The target is the DNA repair protein methylated-DNA--[protein]-cysteine S-methyltransferase: MQITDFERKVYAACSKIRKGRVSTYVEIARAIGNPNASRAVGNALNKNPFRKVPCHRVVCSDGRIGGFAHGPKRKRIILEKEGVGTEKGRIRDFGRAFQPLR

The starting design is an 89-residue minibinder: QSQEEKDELLMGAMLIGIINYLKEKPPEIKEKFKEIYKENKDDPFKAWIEFMKLIQEIDEDEDEDGGYIEFGEAENAEEAKKKLEELLA

The predicted pose of the binder on its target:
């Protein structure tokens, strides 16, 4: 029922990622003040109860698409629909797609 | 950047997201958000959670691409709170 402070911050930071862009588990962890918590960020996103939070826009820092609550195929489809190219489980042109978080 | 500064930037971004969602909503929807804001005035993170729950209820039967909430940048939470209060007035 209750969402932890950590989880709230993860969802808020995730929501800063614009359509057509991606960010990373590590970048979210850094932006919320817990730079070593990227795995916990992934767990929080997998449990996200809000459809309007764009969890599919969070990928691995090495450019791999990574996991998704609804499966990696669905994640890829949504990303492609938003204009983010993918190939062989990776973000095509990751440097261009990457959005740093403030 | 201190933890307090990071939290303030996130809170501001959260509130800007709610503002962006509400811009095109009819007054009866804005009134529901006004009640949540009044009930949670001293806890913006809790208010945001309640806002997100209400958004999910409002859009439950939406089959359109109800796009994702797009946050903006705010200098601080007070700036965002002022904008939200103006929108809900």
């Amino acid at each position: 029922m209750q969402i932890t402070d950590f989880e709230r911050k993860v969802y808020a930071a995730c929501s800063k990622i614009r359509k057509g862009r991606v960010s990373t588990y590590v970048e979210i962890a850094r932006a919320i003040g817990n730079p070593n918590a990227s795995r916990a960020v992934g767990n929080a996103l997998n449990k996200n109860p809000f459809r309007k939070v764009p969890c599919h826009r969070v990928v691995c820092s090495d450019g791999r698409i990574g996991g998704f609550a609804h499966g990696p195929k669905r994640k890829r489809i949504i990303l492609e629909k938003e204009g983010v190219g993918t190939e062989k489980g990776r973000i095509r042109d990751f440097g261009r797609a990457f959005q740093p978080l403030r | 950047q201190s933890q307090e500064e990071k939290d303030e930037l996130l809170m501001g971004a959260m509130l800007i997201g709610i503002i962006n969602y509400l811009k095109e909503k009819p007054p009866e929807i804005k009134e529901k958000f006004k009640e949540i804001y009044k009930e949670n005035k001293d806890d913006p993170f809790k208010a945001w959670i309640e806002f997100m729950k209400l958004i999910q209820e409002i859009d439950e039967d939406e089959d359109e691409d109800g796009g994702y909430i797009e946050f903006g940048e705010a200098e601080n939470a007070e700036e965002a709170k002022k904008k939200l209060e103006e929108l809900l007035a």

The site has two main parts. A target helix presents the small Ala12 and Ala13 among Arg8, Lys9, Tyr11 and Lys16, and a target loop running from Pro49 to Pro54 exposes its backbone along with Arg51 and Lys52. The binder covers this positively charged surface with its first and third helices and the loop after the third. All structures and binding effects here are computed, not measured, and may be mistaken. Mutations always refer to the binder.

The first variant combines Q56W, Y68L and E73I. In the binder, Gln56 hydrogen-bonds to the backbone of target Pro49 and Arg51, Tyr68 lies against target Lys52, Val53, Pro54 and His56, and Glu73 forms salt bridges with target Lys16 and Arg102. For the binder carrying these mutations, predicted association is strongly disfavored relative to the start. No reliable pose emerges, perhaps because hydrogen bonding, ring packing and charge pairing are all disturbed together.

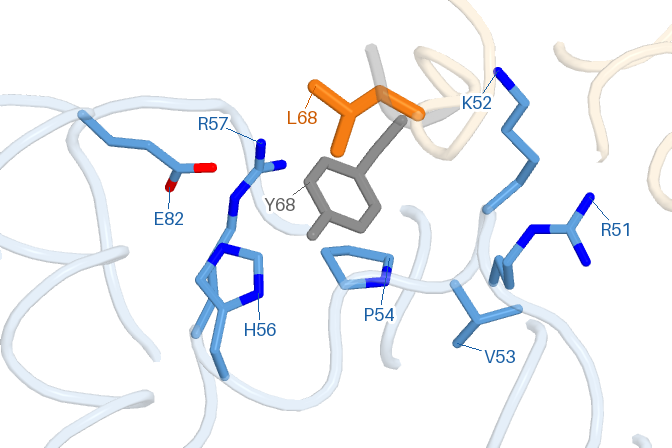
Y68L laid onto the earlier pose near target Lys52, Val53, Pro54 and His56, with the old side chain gray, the new one orange and target residues blue. Throughout, dashed lines are the polar contacts of just the one model drawn; the text goes by what most predictions agree on, which may be fewer bonds.

Next come I16M and F71M. Binder Ile16 has no steady partner, while Phe71 rests on target Ala12, Ser15 and Lys16 and makes a backbone hydrogen bond to target Arg18. Once these mutations are introduced, the modelled interaction persists about unaltered, and the starting design stays. Met71 keeps the packing without the hydrogen bond, so an aromatic ring seems unnecessary here.

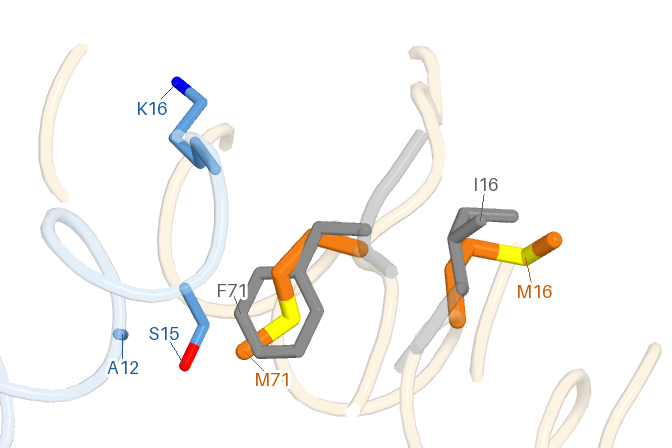
F71M and I16M, with target Ala12, Ser15 and Lys16.

Consider M14F, D59A and D65T. Binder Met14 touches target Ala12, Asp59 makes a backbone hydrogen bond to target Arg51 and a salt bridge with Lys52, and Asp65 pairs with target Lys81. If these mutations are applied, binding is expected to go down sharply. The binder cannot be placed with confidence. Removing acids that face lysines is one plausible cause, and crowding at target Ala12 is another.

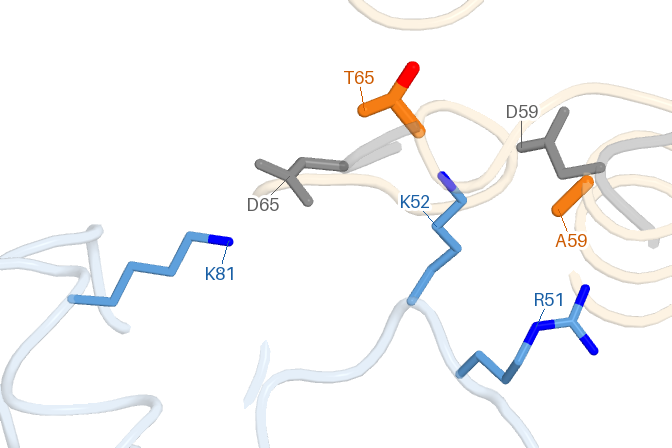
D59A and D65T laid onto the earlier pose, with target Arg51, Lys52 and Lys81.

W48I, Q56D and F71L alter the binder's Trp48, which covers target Tyr11 and Ala12, along with Gln56 on the target loop and Phe71 on the target helix. Here is what they do: they lower predicted affinity greatly. No dependable complex results. Isoleucine offers much less surface than tryptophan, and an aspartate side chain cannot donate hydrogen bonds as an amide does, so either may contribute.

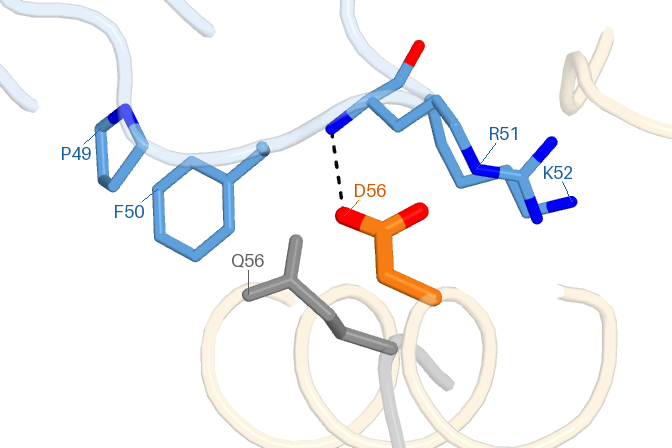
Q56D, with target Pro49, Phe50, Arg51 and Lys52.

D7Y and D65W replace the aspartates that pair with target Lys9 and Lys81, respectively. With these mutations, the binder is predicted to bind far less avidly. Its position is again uncertain. A reasonable inference is that bulky, neutral rings substitute poorly for negative charge against this basic surface.

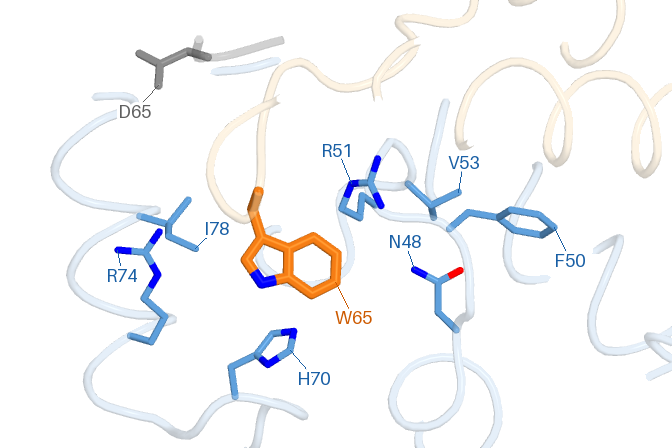
D65W laid onto the earlier pose, with target Phe50, Arg51, Arg74 and Ile78.

Now take Q56N, E60K and F71M. Binder Gln56 bonds to the target loop's backbone, Glu60 only grazes target Arg51, and Phe71 sits on the target helix. This variant's computed binding outperforms the start, making it the best design so far. Asn56 retains the hydrogen bonds and touches target Phe50, Lys60 gains a backbone hydrogen bond to target Arg51, and Met71 preserves the packing, although binder Glu73 loses its bridge to target Arg102. Since F71M was neutral alongside I16M, the gain may come from position 56 or 60. All three mutations carry forward.

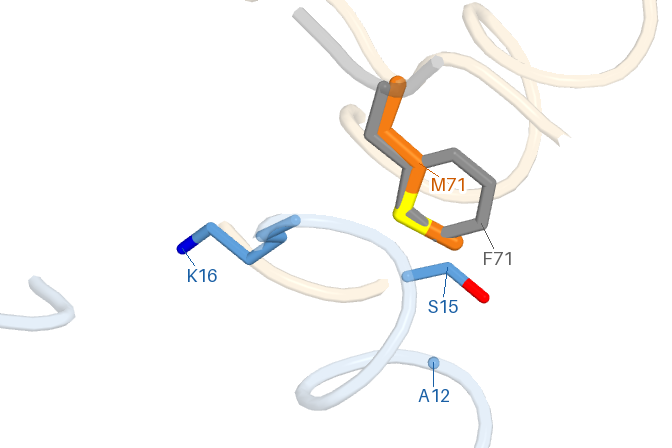
F71M, with target Ala12, Ser15 and Lys16.

On this new background come Q3E and K6E. Binder Gln3 hydrogen-bonds to the backbone of target Ile32, and Lys6 touches target Gly33 near the like-charged Arg30. For the binder carrying both, modelled association is disfavored relative to the best design so far. Glu3 has no lasting contact, Glu6 only skims target Ala31 and Gly33, and binder Leu10 leaves target Ala13. Added negative charge apparently does not help when it finds no partner and costs a hydrogen bond.

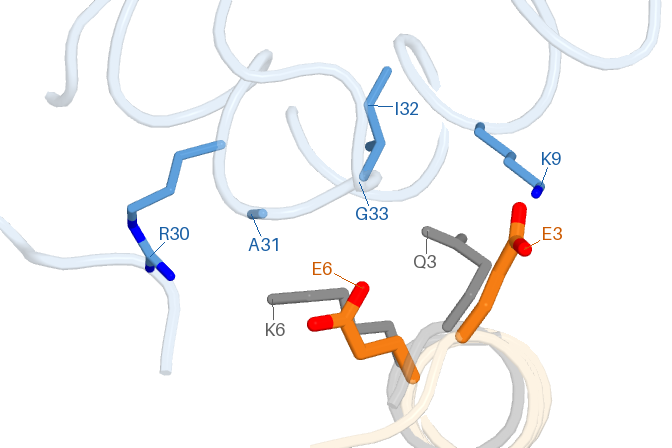
Q3E and K6E, with target Lys9, Arg30, Ala31, Ile32 and Gly33.

Q3L and D65S change the same glutamine and binder Asp65, which has no steady contact in the current design. Once they are introduced, the predicted interaction is essentially unchanged, and neither is kept. Leu3 brushes target Ile32 and Gly33, and Ser65 finds no partner. The Gln3 hydrogen bond therefore looks dispensable, so its loss alone probably does not explain the previous result.

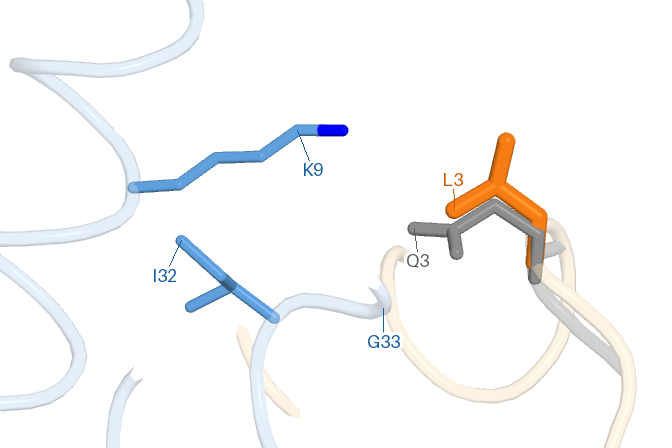
Q3L, with target Lys9, Ile32 and Gly33.

Turn to L10I, K53S and E70K. Binder Leu10 nestles against target Lys9, Ala12 and Ala13. Lys53 lightly touches target Met1 and Phe50, as Glu70 does target Arg18, Lys19 and Arg57. If these mutations are applied, computed binding falls steeply. Ile10 contacts target Lys9 and Ile32 but neither alanine, Ser53 grazes target Phe50, and Lys70 has no stable contact. Binder Met71 also leaves target Ala12, while binder Asp43 gains a bridge to target Arg8. Isoleucine branches closer to the backbone than leucine and may fit the alanine patch poorly.

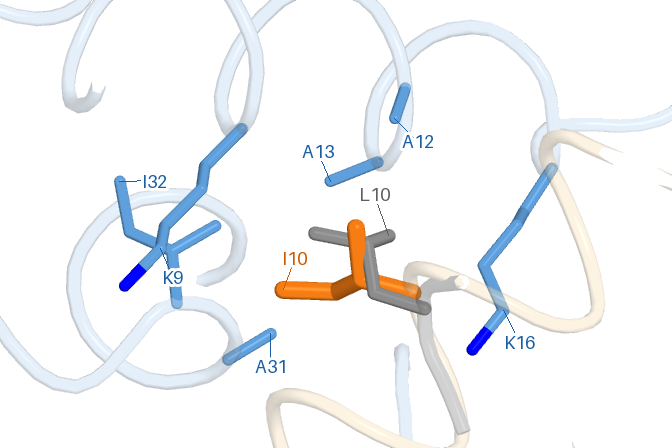
L10I, with target Lys9, Ala12, Ala13 and Ile32.

In the variant with I18L, W48F and K60E, the binder gives up Ile18, which has no steady contact, Trp48 over target Tyr11 and Ala12, and Lys60, whose backbone bonds to target Arg51. The effect is to lower predicted affinity. Leu18 remains uninvolved and Phe48 keeps the same partners, but the bond at position 60 disappears, as do those joining binder Ile69 to the backbone of target Lys52 and binder Met71 to target Ala12. New contacts with target Arg8 and Phe50 apparently do not compensate.

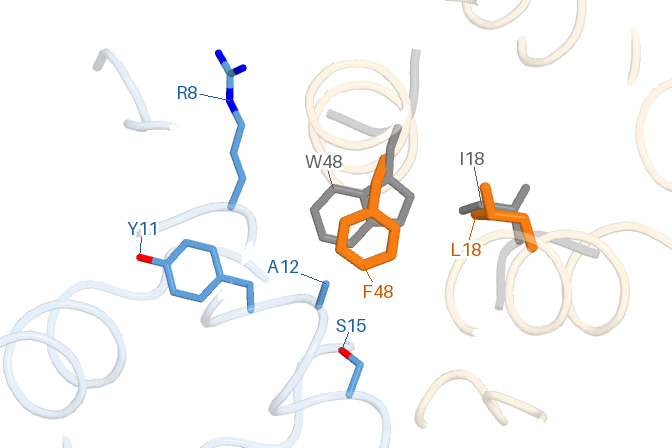
W48F and I18L, with target Arg8, Tyr11, Ala12 and Ser15.

I49V and F51D both lie in the binder's third helix. Ile49 touches target Ile3, Arg8 and Phe50, whereas Phe51 has no regular target partner. With this pair, the binder is expected to bind more avidly, and it becomes the best design so far. Val49 touches only target Arg8, while binder Glu62 gains a backbone hydrogen bond to target Arg51. The helix may settle differently, but the contacts do not clearly explain the gain.

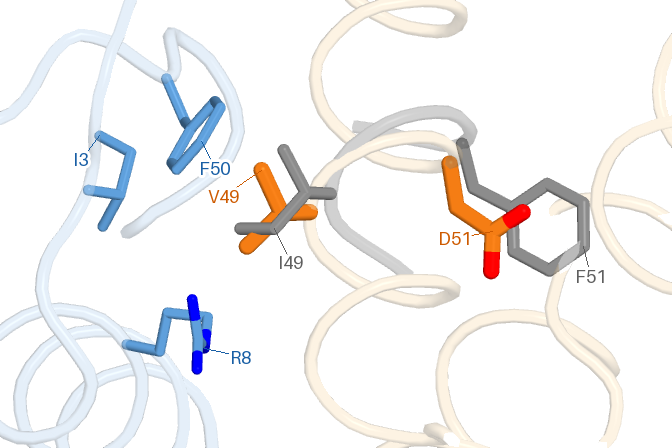
I49V and F51D, with target Ile3, Arg8 and Phe50.

Next are M11I, K53R and D59E. Binder Met11 makes no steady contact, Lys53 now rests on target Met1, and Asp59 engages target Arg51 and Lys52. This variant's predicted binding outperforms the best design so far, and all three mutations are kept. Ile11 still has no partner, Arg53 hydrogen-bonds to the backbone of target Met1, and Glu59 preserves the aspartate's interactions. The longer side chains may reach their partners more comfortably, though no mutation is tested alone.

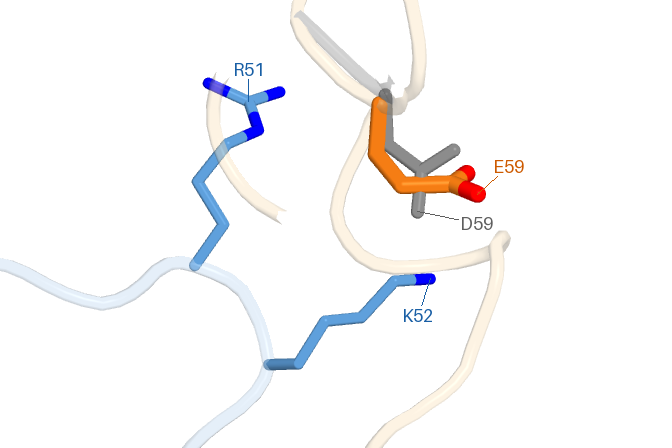
D59E, with target Arg51 and Lys52.

Consider K6M, F45H and Y68W. Binder Lys6 touches target Gly33, Phe45 lies on target Arg8 and Lys9, and Tyr68 covers target Lys52, Val53, Pro54 and His56. For this binder, computed association is strongly disfavored relative to the best design so far. Met6 makes only glancing contacts, His45 hydrogen-bonds to target Arg8, and Trp68 additionally reaches target Ile78. However, binder Glu59 loses its salt bridge, Gln3 its hydrogen bond and Leu10 its contact with target Ala13. Local gains seem to come at the expense of the wider fit.

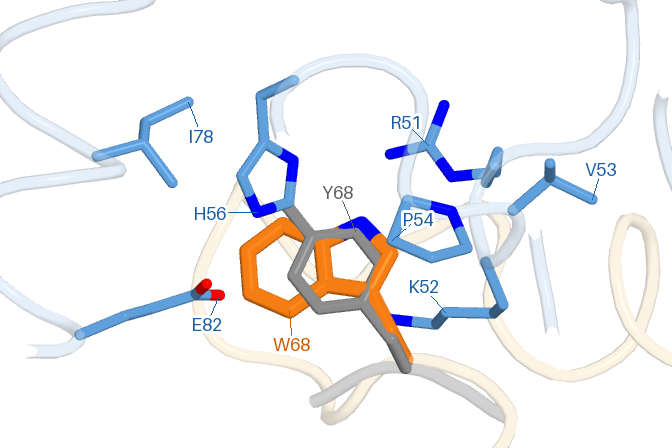
Y68W, with target Lys52, Val53, Pro54, His56 and Ile78.

V49I, K60E and M71F each restore a starting residue. Binder Val49 touches target Arg8, Lys60 now only grazes target Arg51, and Met71 covers target Ala12, Ser15 and Lys16. Once these are introduced, the modelled interaction weakens greatly. Ile49 regains its old partners, Glu60 stays marginal, and Phe71 misses target Ala12. The salt bridges to target Lys52 and Lys81 and the bond from binder Glu62 all vanish, which may outweigh the recovered packing.

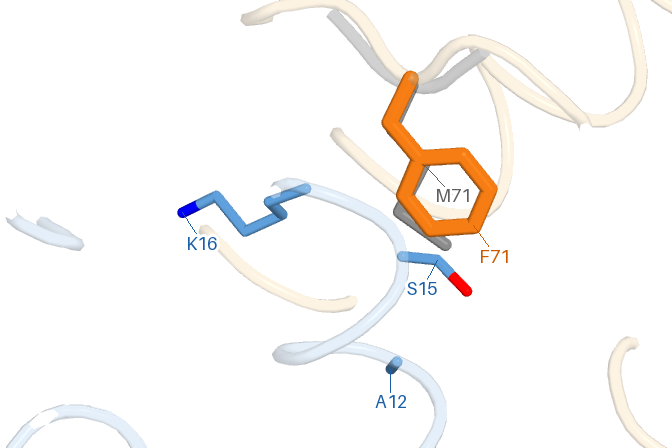
M71F, with target Ala12, Ser15 and Lys16.

L9Y, E59T and E62L replace binder Leu9, which touches target Arg102, Glu59, which pairs with target Lys52, and Glu62, whose backbone bonds to target Arg51. If they are applied, binding is predicted to drop sharply. Tyr9 loses steady contact, Leu62 merely brushes Arg51, and binder Arg53 loses its hydrogen bond. Thr59 hydrogen-bonds to Arg51 and still touches Lys52, but cannot form a salt bridge. A new bridge from binder Glu70 to target Arg57 seems insufficient to offset these losses.

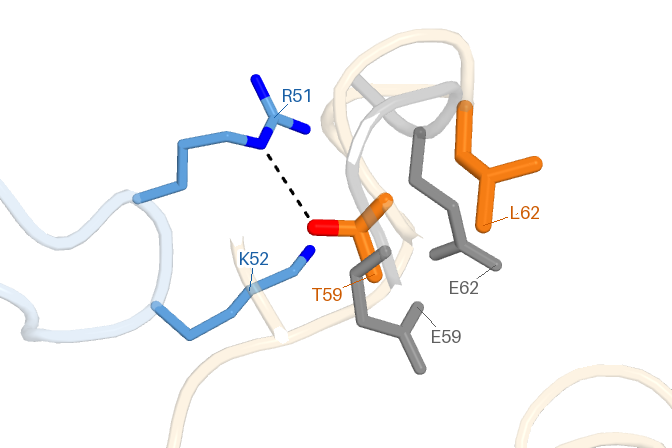
E59T and E62L, with target Arg51 and Lys52.

V49Y, E62W and M71L change the binder residues facing target Arg8, Arg51 and the Ala12 patch, respectively. Together they lower expected affinity. Tyr49 adds target Ile3 and Phe50, Trp62 trades its hydrogen bond for packing against target Arg51 and Lys52, and Leu71 keeps its packing and bonds to target Arg18. The likely cost lies elsewhere: binder Glu59 loses its salt bridge, Arg53 loses its hydrogen bond, and Asp43 approaches the like-charged target Asp5.

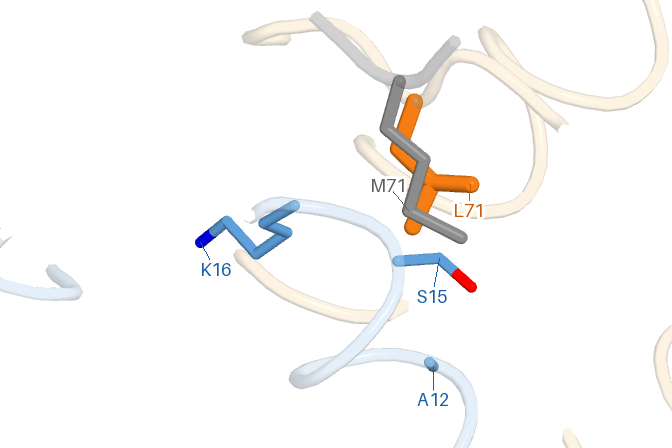
M71L, with target Ala12, Ser15 and Lys16.

Now take L10I with E62A. Binder Leu10 sits on target Lys9, Ala12 and Ala13, and Glu62 bonds through its backbone to target Arg51. With these mutations, the binder is predicted to bind much less avidly. Ile10 again exchanges the alanines for target Ile32, Ala62 hardly reaches Arg51, and binder Glu59 loses its salt bridge. The repeated shift suggests that leucine's shape matters, although L10I never appears alone.

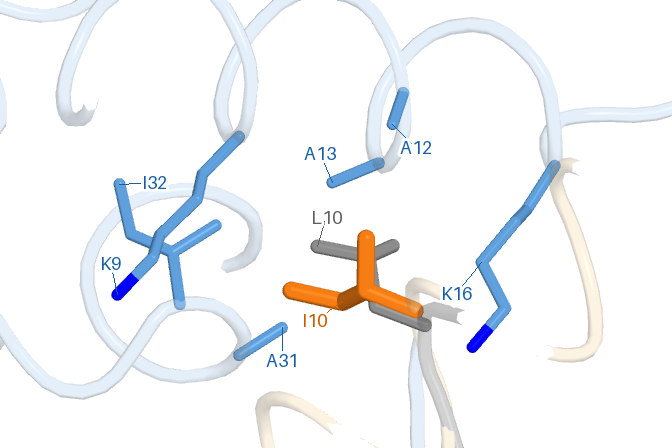
L10I, with target Lys9, Ala12, Ala13 and Ile32.

The best design overall carries M11I, I49V, F51D, K53R, Q56N, D59E, E60K and F71M. Its interface is modelled with confidence, and it is predicted to bind far better than the start.

Its sequence is: QSQEEKDELLIGAMLIGIINYLKEKPPEIKEKFKEIYKENKDDPFKAWVEDMRLINEIEKDEDEDGGYIEMGEAENAEEAKKKLEELLA

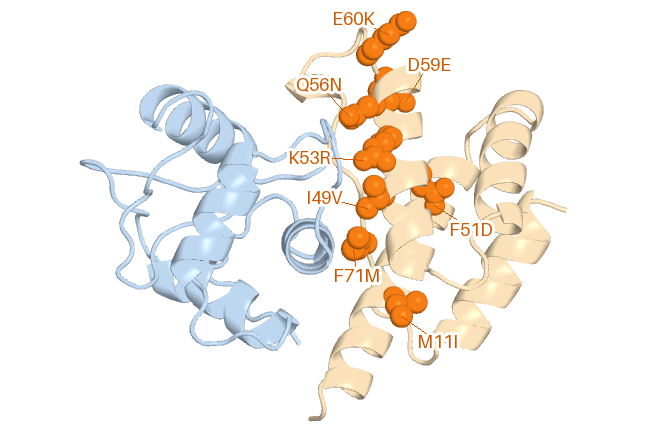
The final complex, with the target pale blue, the binder pale orange and side chains that differ from the start as orange spheres.

Against the target helix, the predictions favor well-fitted nonpolar side chains around target Ala12: leucine at binder position 10, methionine at 14 and 71, and tryptophan at 48. Binder Phe45 and a small Val49 lie against target Arg8, Asp7 pairs with target Lys9, and Arg53 reaches the backbone of target Met1. Against the target loop, they favor an amide at binder position 56 for hydrogen bonds to the backbone, an acid at 59 for target Lys52, and Tyr68 for packing, with binder Lys60 and Glu62 beside target Arg51.

Because the mutations come in groups, each preference is an inference. With that caution, the predictions argue against isoleucine at binder position 10, stripping away paired acids, adding acids that find no partner, and installing larger rings that gain local contact while the salt bridge to target Lys52 is lost.